The starting design was a 123-residue nanobody that lay across the helices of bS20, a protein of the small subunit of the bacterial ribosome.

Target sequence: MAHHKSAKKRIRSDAVKRDRNRSYLSSVRTAVKSFRNAAEGGEQGENVQKLFVAAQKALTKAASKGILHKNNASRKVARLSAVLNKAQKGEFKADVKKK

Starting nanobody: QVQLVESGGGMVQPGGSLRLSCAASGFTFSDDFDHWVRRAPGKGPEWVSTIGIEGSFTYYADSVKGRFTISRDNAKNTLYLQMNSLKPEDTALYYCAKDAGPVDTIFDFTMYWGQGTQVTVSS

Predicted complex (target, then binder):
């Protein structure tokens, strides 16, 4: 029965799409958390820059796949960039050190 | 052998414009992420702009949004930064950078950097 077979295929495809989207969002959260932990923990230099790029790539990928709106991804990248700037000026070191 | 060479820097008065270029050799600008990063005197690196996903995604730092435009010409293997309404605080050494890591593996870091081109904005 073509209609029955078609409906089952469509249902499975939707579930696979939702699982993939959830995986991408999990990757975004992981990348953003890794960057924020390093930056707000007072790290400077190449590692924090690489983690920023990873978070940027995750947000950009999610936007390109339609999982996030392009404007939301851009706004989040801009906010992470502000955190990166603070980290590279050393503005987090005094708040975290000794605690 | 990958090489990135910036050009187009110079001295300009406030309100002026410059167009920076970054010529790539050893690979093509395509699905990779390309960036402009600047370092002002006495400051750390500042991430200025990014272009990626075949040009479908662009990002600008708040400090340059509306004044700077990133673009690339894949046929010429060249990344551009059009800088308008320049201010003294835009004075910096400007680097192009390429993240050649696969988009699907977001923690794969393969960053190439140019030597930089100086931009000086002063009265």
């Amino acid at each position: 029965m073509a209609h029955h077979k078609s409906a089952k295929k469509r249902i499975r495809s939707d579930a696979v799409k939702r699982d993939r989207n959830r995986s991408y969002l999990s990757s975004v959260r992981t990348a953003v958390k890794s960057f924020r932990n390093a930056a707000e923990g007072g790290e400077q230099g190449e590692n924090v820059q690489k983690l920023f790029v990873a978070a940027q790539k995750a947000l950009t990928k999610a936007a390109s796949k339609g999982i996030l709106h392009k404007n939301n991804a851009s706004r989040k990248v801009a906010r992470l960039s502000a955190v990166l700037n603070k980290a590279q000026k050393g503005e987090f070191k005094a708040d975290v050190k000794k605690k | 052998q990958v090489q990135l060479v910036e050009s187009g820097g110079g001295m300009v008065q406030p309100g002026g414009s410059l167009r920076l270029s970054c010529a790539a050799s050893g690979f093509t600008f395509s699905d990779d992420f390309d960036h402009w990063v600047r370092r002002a005197p006495g400051k750390g690196p500042e991430w200025v702009s990014t272009i990626g996903i075949e040009g479908s995604f662009t990002y600008y730092a708040d400090s340059v949004k509306g004044r700077f435009t990133i673009s690339r010409d894949n046929a010429k293997n060249t990344l551009y930064l059009q800088m308008n309404s320049l201010k003294p605080e835009d004075t910096a050494l400007y680097y192009c950078a390429k993240d050649a890591g696969p988009v699907d593996t977001i923690f794969d870091f393969t960053m190439y950097w140019g030597q930089g081109t100086q931009v000086t904005v002063s009265s």

All structures and binding effects here were predicted by a model, so experiments might show otherwise. Numbering runs sequentially along each chain, with no antibody scheme, and residues belong to the binder unless marked as the target's.

All three binding loops reached the target. In CDR1, F33 rested on target K57 and T60. In CDR2, T50 and S56 hydrogen-bonded to target Q56 and K70 respectively, while I53, F57 and Y59 lay against the surface nearby. In CDR3, D99 formed a salt bridge with target K57, and V103, I106, F107 and F109 added nonpolar contacts. Framework W47 met target F52. Each variant was built on and compared with the best design so far, called the template.

The first variant combined I53→R and F109→E. I53 had touched target T60 and S64, and F109 target K50 and A54. After these changes, the binder was predicted to hold on far more loosely than the template, which was kept. It could not be placed reliably, perhaps because both changes put charges where nonpolar side chains had been.

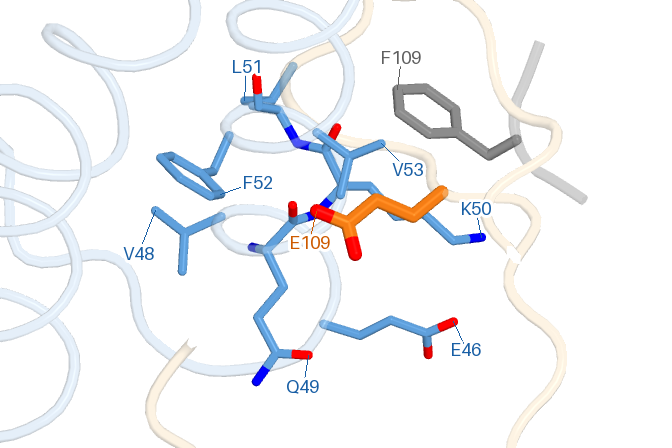
F109→E is laid onto the template's pose near target K50 and V53, with the old side chain in gray, the new one in orange and target residues in blue. Dashes in these pictures mark polar contacts in a single prediction; the text follows the consensus of the predictions, so the two can differ.

Next came I53→D and E54→D in CDR2. I53 had sat against target T60 and S64, while E54 had no lasting contact. This variant was predicted to associate more readily and became the template. D53 hydrogen-bonded to target S64. Farther away, I106 gained target A54, and F109 gained target V53 and a backbone hydrogen bond to target K50. A short acidic side chain probably suited the hydroxyls and lysine near position 53, though neither change was tested alone.

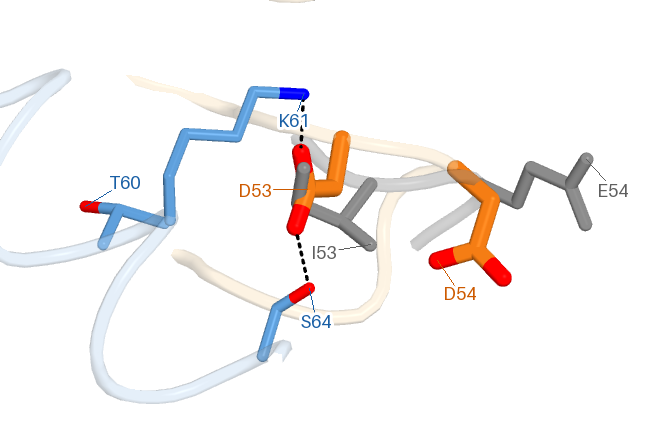
I53→D and E54→D are shown with target T60, K61 and S64.

Y59→T, V103→D and M111→Y followed. Y59 had spanned target Q56, T60, S74 and V77, hydrogen-bonding to that threonine; V103 had grazed target K61, and M111 had met target V53. Relative to the template, predicted affinity fell sharply, and the changes were dropped. No dependable pose emerged. One plausible cause was that threonine was too short to cover what tyrosine had.

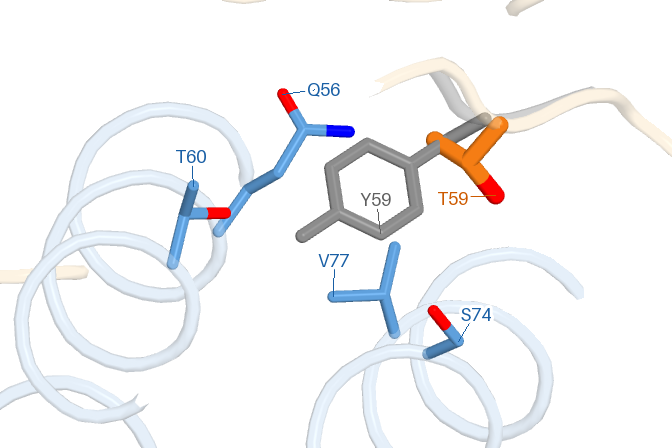
Y59→T is laid onto the template's pose beside target Q56, T60, S74 and V77.

Another variant carried F57→Q, D99→W and I106→Y. F57 had covered target T60, A63, S64 and K70, D99 had paired with target K57, and I106 had lain on target A54 and A58. Predicted binding was much weaker, so the template stayed. The placement was uncertain, but tryptophan could not have kept the salt bridge, and tyrosine may have fitted poorly against the alanines.

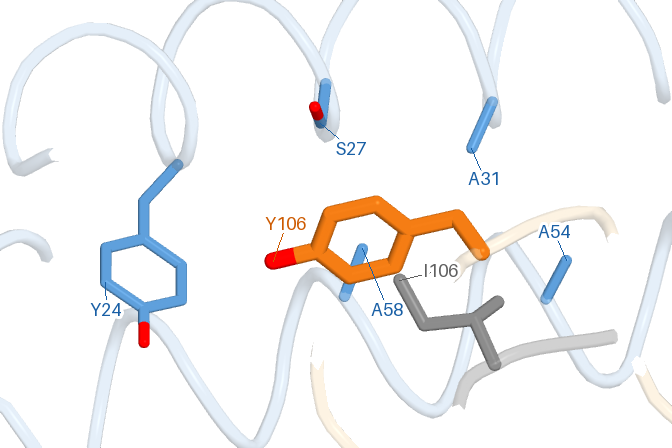
I106→Y is shown with target Y24, S27, A31, A54 and A58.

F33→E and T50→Y replaced the ring on target K57 and T60 and the threonine bonded to target Q56. The binder was expected to grip far less tightly than the template, and neither change was kept. With no trustworthy pose, the cause stayed open: glutamate offered the lysine an opposite charge but little nonpolar surface, and tyrosine may have been too long for threonine's place.

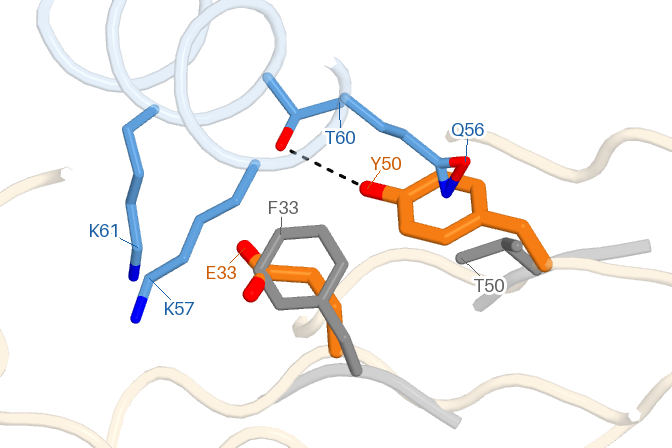
F33→E and T50→Y appear beside target Q56, K57, T60 and K61.

D32→K and F33→W altered neighbors in CDR1. D32 had no stable partner on the target, whereas F33 had leaned on target K57 and T60. The modelled variant associated much less readily than the template and was set aside. Its position was unresolved. The larger ring may have crowded the site, or the added positive charge may have been unwelcome near the target's lysines.

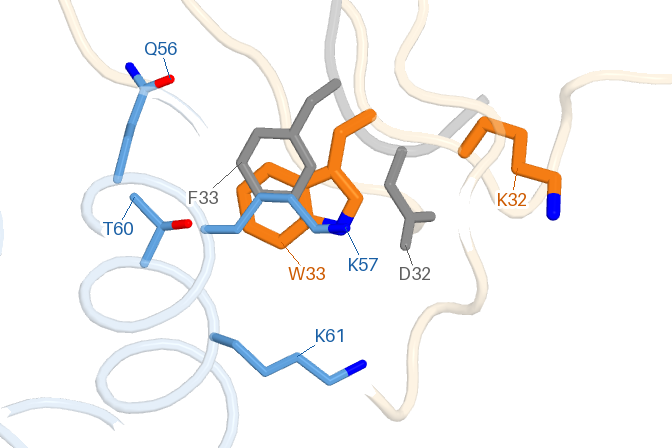
D32→K and F33→W are drawn with target Q56, K57, T60 and K61.

F33→D was paired with M111→L, changing the residues that met target K57 and T60 and target V53, respectively. With the template as the baseline, computed affinity dropped steeply, and the pair was discarded. No clear arrangement was found. Aspartate probably could not replace the ring's broad surface, although the branched leucine may also have contributed.

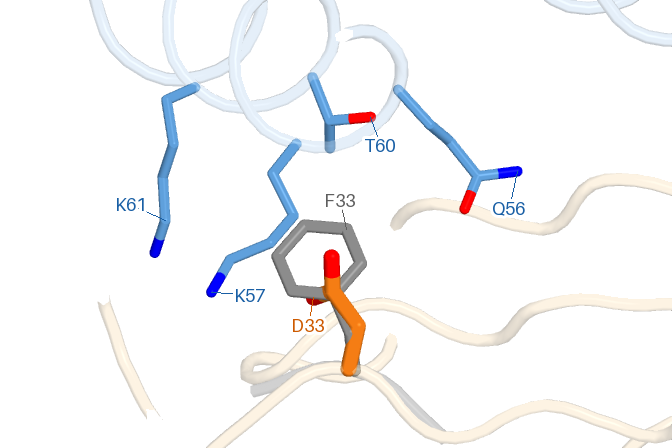
F33→D is overlaid on the template's pose near target K57 and T60.

F33→Y and F57→I changed two rings that shared target T60, with F33 also touching target K57, and F57 target A63, S64 and K70. Binding was predicted to be far weaker, and the template stood. The new contacts could not be established. Even modest changes have costs: tyrosine's hydroxyl needs room and a partner, and isoleucine lacks a flat face. Either could have mattered here.

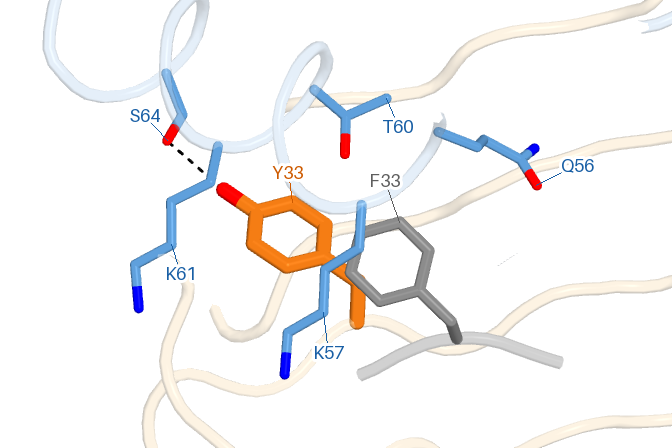
F33→Y is shown among target Q56, K57, T60, K61 and S64.

F33→P, F57→E and F109→R took a phenylalanine from each loop. The first two had flanked target T60, and F109 had lain along target K50, V53 and A54. The modelled binder held on far more loosely than the template and was not carried forward. It had no convincing pose, plausibly because so much nonpolar surface was gone and arginine brought a positive charge toward target K50.

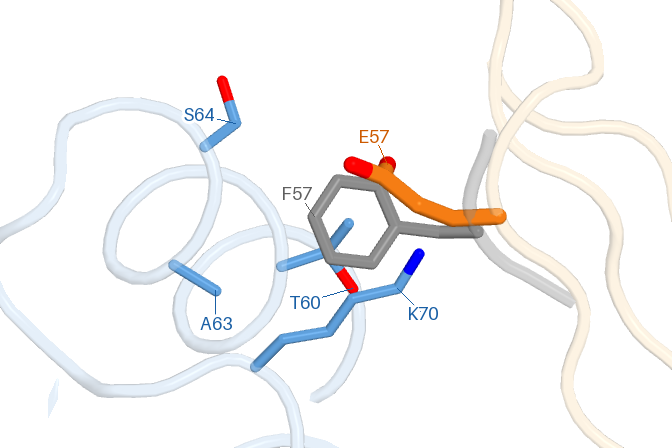
F57→E is laid onto the template's pose by target T60, A63, S64 and K70.

F107→L and F109→L came together in CDR3. F107 had touched target A31 and A54, and F109 target K50, V53 and A54. The variant was expected to associate more readily, and it became the template. L107 only brushed target T30, A31 and S34, while L109 kept its predecessor's contacts, including the backbone hydrogen bond. P45 gained target G45, and M111 target K50. Smaller side chains that remained nonpolar may have let the loop settle better, but the credit could not be divided.

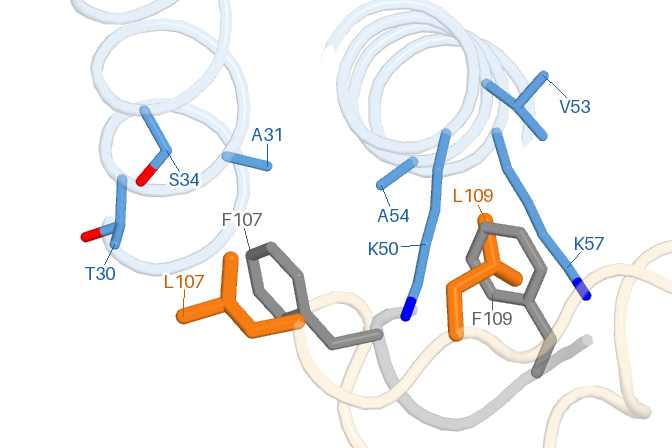
F107→L and F109→L appear with target T30, A31, S34, K50, V53 and A54.

A100→L and L107→W enlarged two CDR3 residues. A100 had made no consistent contact, and L107 had skimmed target T30, A31 and S34. Against the template, these changes lowered predicted affinity and were dropped. L100 still found no partner, and W107 rested on target T30. D53 lost its hydrogen bond to target S64, Y59 its contact with target S74, and L109 its packing against target K50. The added bulk probably nudged the whole binder.

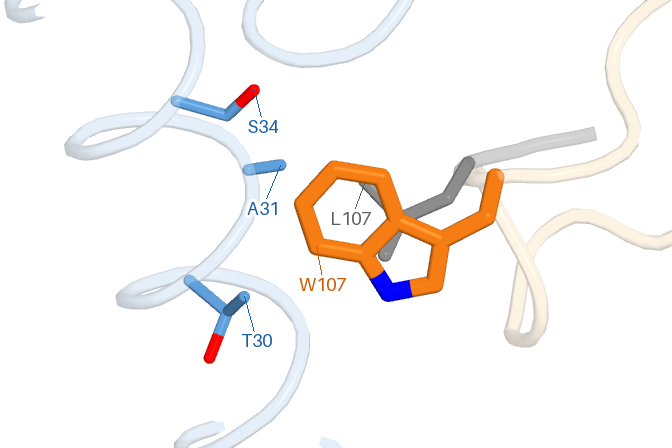
L107→W is shown beside target T30, A31 and S34.

T50→V and F57→L followed in CDR2, where T50 had hydrogen-bonded to target Q56 and F57 had covered target T60, A63, S64 and K70. Computed binding was much weaker, leaving the template in place. No pose was firm enough to interpret. Valine matches threonine's shape but lacks its hydroxyl, so a lost hydrogen bond was one possible cause, and leucine's smaller surface another.

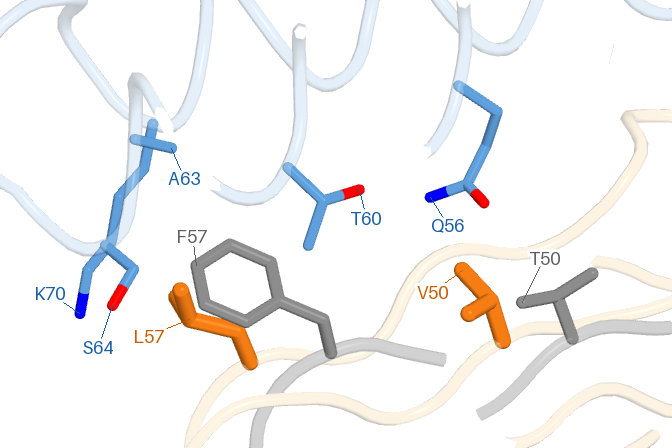
T50→V and F57→L are drawn with target Q56, T60, A63, S64 and K70.

S56→Q and G101→D replaced two small residues. S56 had made a backbone hydrogen bond with target K70, and G101 had just reached target K57. The binder's predicted hold was far looser than the template's, and the pair was rejected. Its placement was doubtful, and the old contacts explained little. Both loops may have needed small residues to keep their shapes.

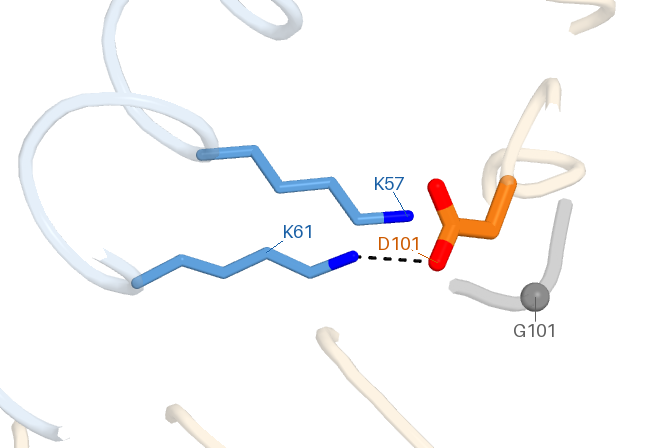
G101→D appears near target K57 and K61.

D53→S was tried with I106→L. In this template, D53 had a salt bridge to target K61 and a hydrogen bond to target S64, and I106 sat on target A54 and A58. The variant was predicted to associate far less readily and was not kept. It took a different pose, with S53 making no regular contact and L106 lying on target V28 and R29 and forming a backbone hydrogen bond to target N72. Losing the charge or altering the side chain's branching may have unsettled the original fit.

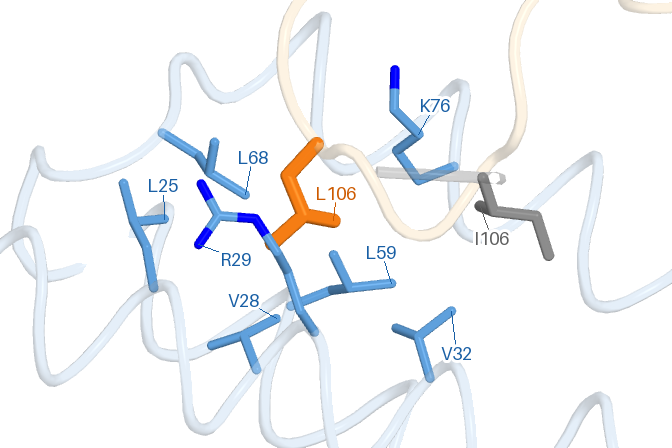
I106→L is shown near target L25, V28, R29 and V32, with the template laid onto the variant's pose.

F33→I and Y59→R came next. F33 had contacted target K57, T60 and K61, and Y59 target Q56, T60, S74 and V77. Compared with the template, the pair greatly lowered modelled affinity and was dropped. No reliable complex was obtained. Isoleucine may have been a poor substitute for a flat ring, and arginine a poor match for Y59's uncharged patch.

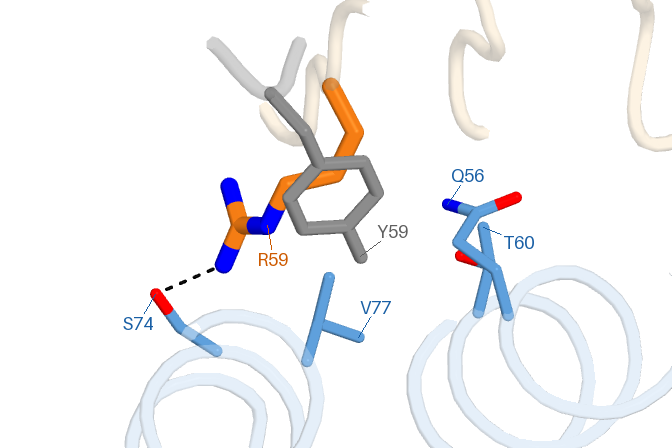
Y59→R is drawn beside target Q56, T60, S74 and V77.

I106→P was combined with L109→F. I106 had met target A54 and A58, and L109 target K50, V53 and A54. Binding was expected to be far weaker, so the template was retained. The pose could not be pinned down. Since earlier templates had accommodated F109, proline was the likelier culprit, as it restricts the backbone and could have bent CDR3.

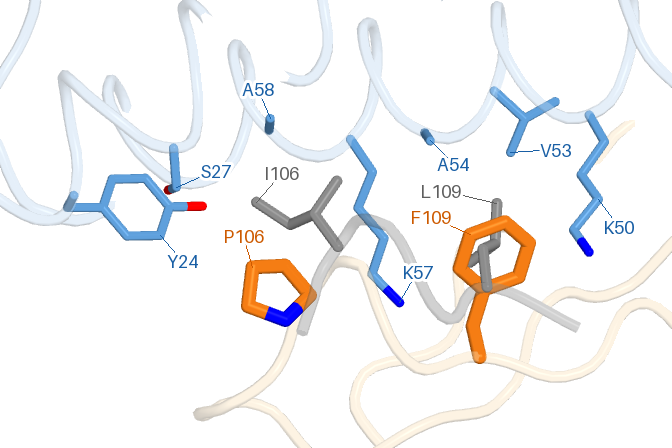
I106→P and L109→F are overlaid on the template's pose near target K50, V53, A54 and A58.

G52→N, V103→G and L109→F were then made together. Neither G52 nor V103 had a persistent contact in the template, while L109 lay on target K50, V53 and A54. The binder was predicted to hold on more tightly and became the template. N52 lightly touched target T60, G103 remained free, and F109 kept leucine's contacts and added target K57. W47 traded target L84 for V77, and W113 hydrogen-bonded to target E46, while F33 lost target K61 and P45 lost target G45. The ring's reach and glycine's flexibility may have helped, though no change was isolated.

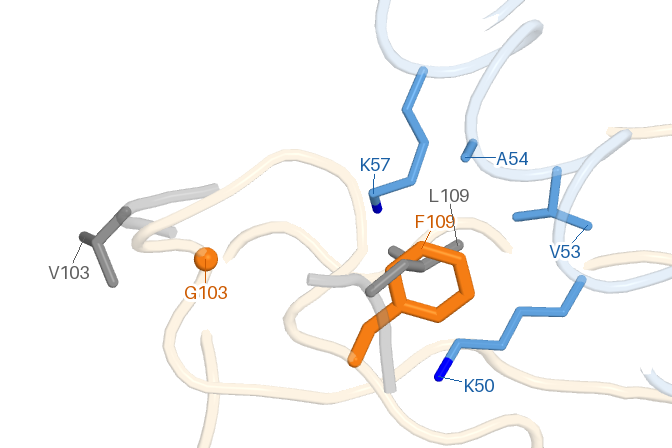
L109→F and V103→G are shown with target K50, V53, A54 and K57.

That variant was the best overall, with a confidently modelled interface and a far better predicted ranking than the start. It carried G52→N, I53→D, E54→D, V103→G and F107→L, with position 109 back at phenylalanine.

Final nanobody: QVQLVESGGGMVQPGGSLRLSCAASGFTFSDDFDHWVRRAPGKGPEWVSTINDDGSFTYYADSVKGRFTISRDNAKNTLYLQMNSLKPEDTALYYCAKDAGPGDTILDFTMYWGQGTQVTVSS

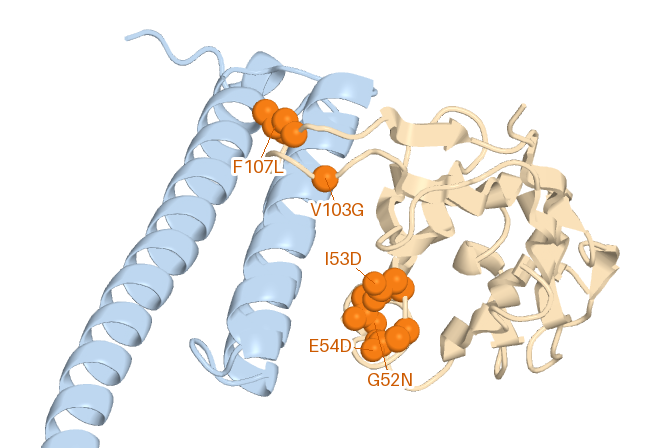
The whole final complex is shown with the target in pale blue, the binder in pale orange and side chains that differ from the start as orange spheres.

The predictions favored a binder that covered the target helix from K50 to S64 with nonpolar side chains and a few well-placed polar ones. That meant phenylalanine at 33 and 57 and tyrosine at 59 around target T60, isoleucine at 106 against target A54 and A58, and phenylalanine or leucine at 109, beside M111 on target V53. T50 supplied a hydrogen bond to target Q56, D99 an opposite charge for target K57, and framework W47 and W113 extended the interface. Leucine at 107 and aspartate at 53 each arrived in an improved pair, although D53's contacts were not evident in the final interface.

The predictions disfavored variants that replaced F33, F57, Y59 or I106, even with similar residues, as well as those with a charge at 109 or added bulk at 100 and 107 or at 56 and 101. Because every variant carried several changes, these were patterns rather than verdicts on single residues. The favored designs all kept the aromatic rings around target T60 and adjusted the loops beside them.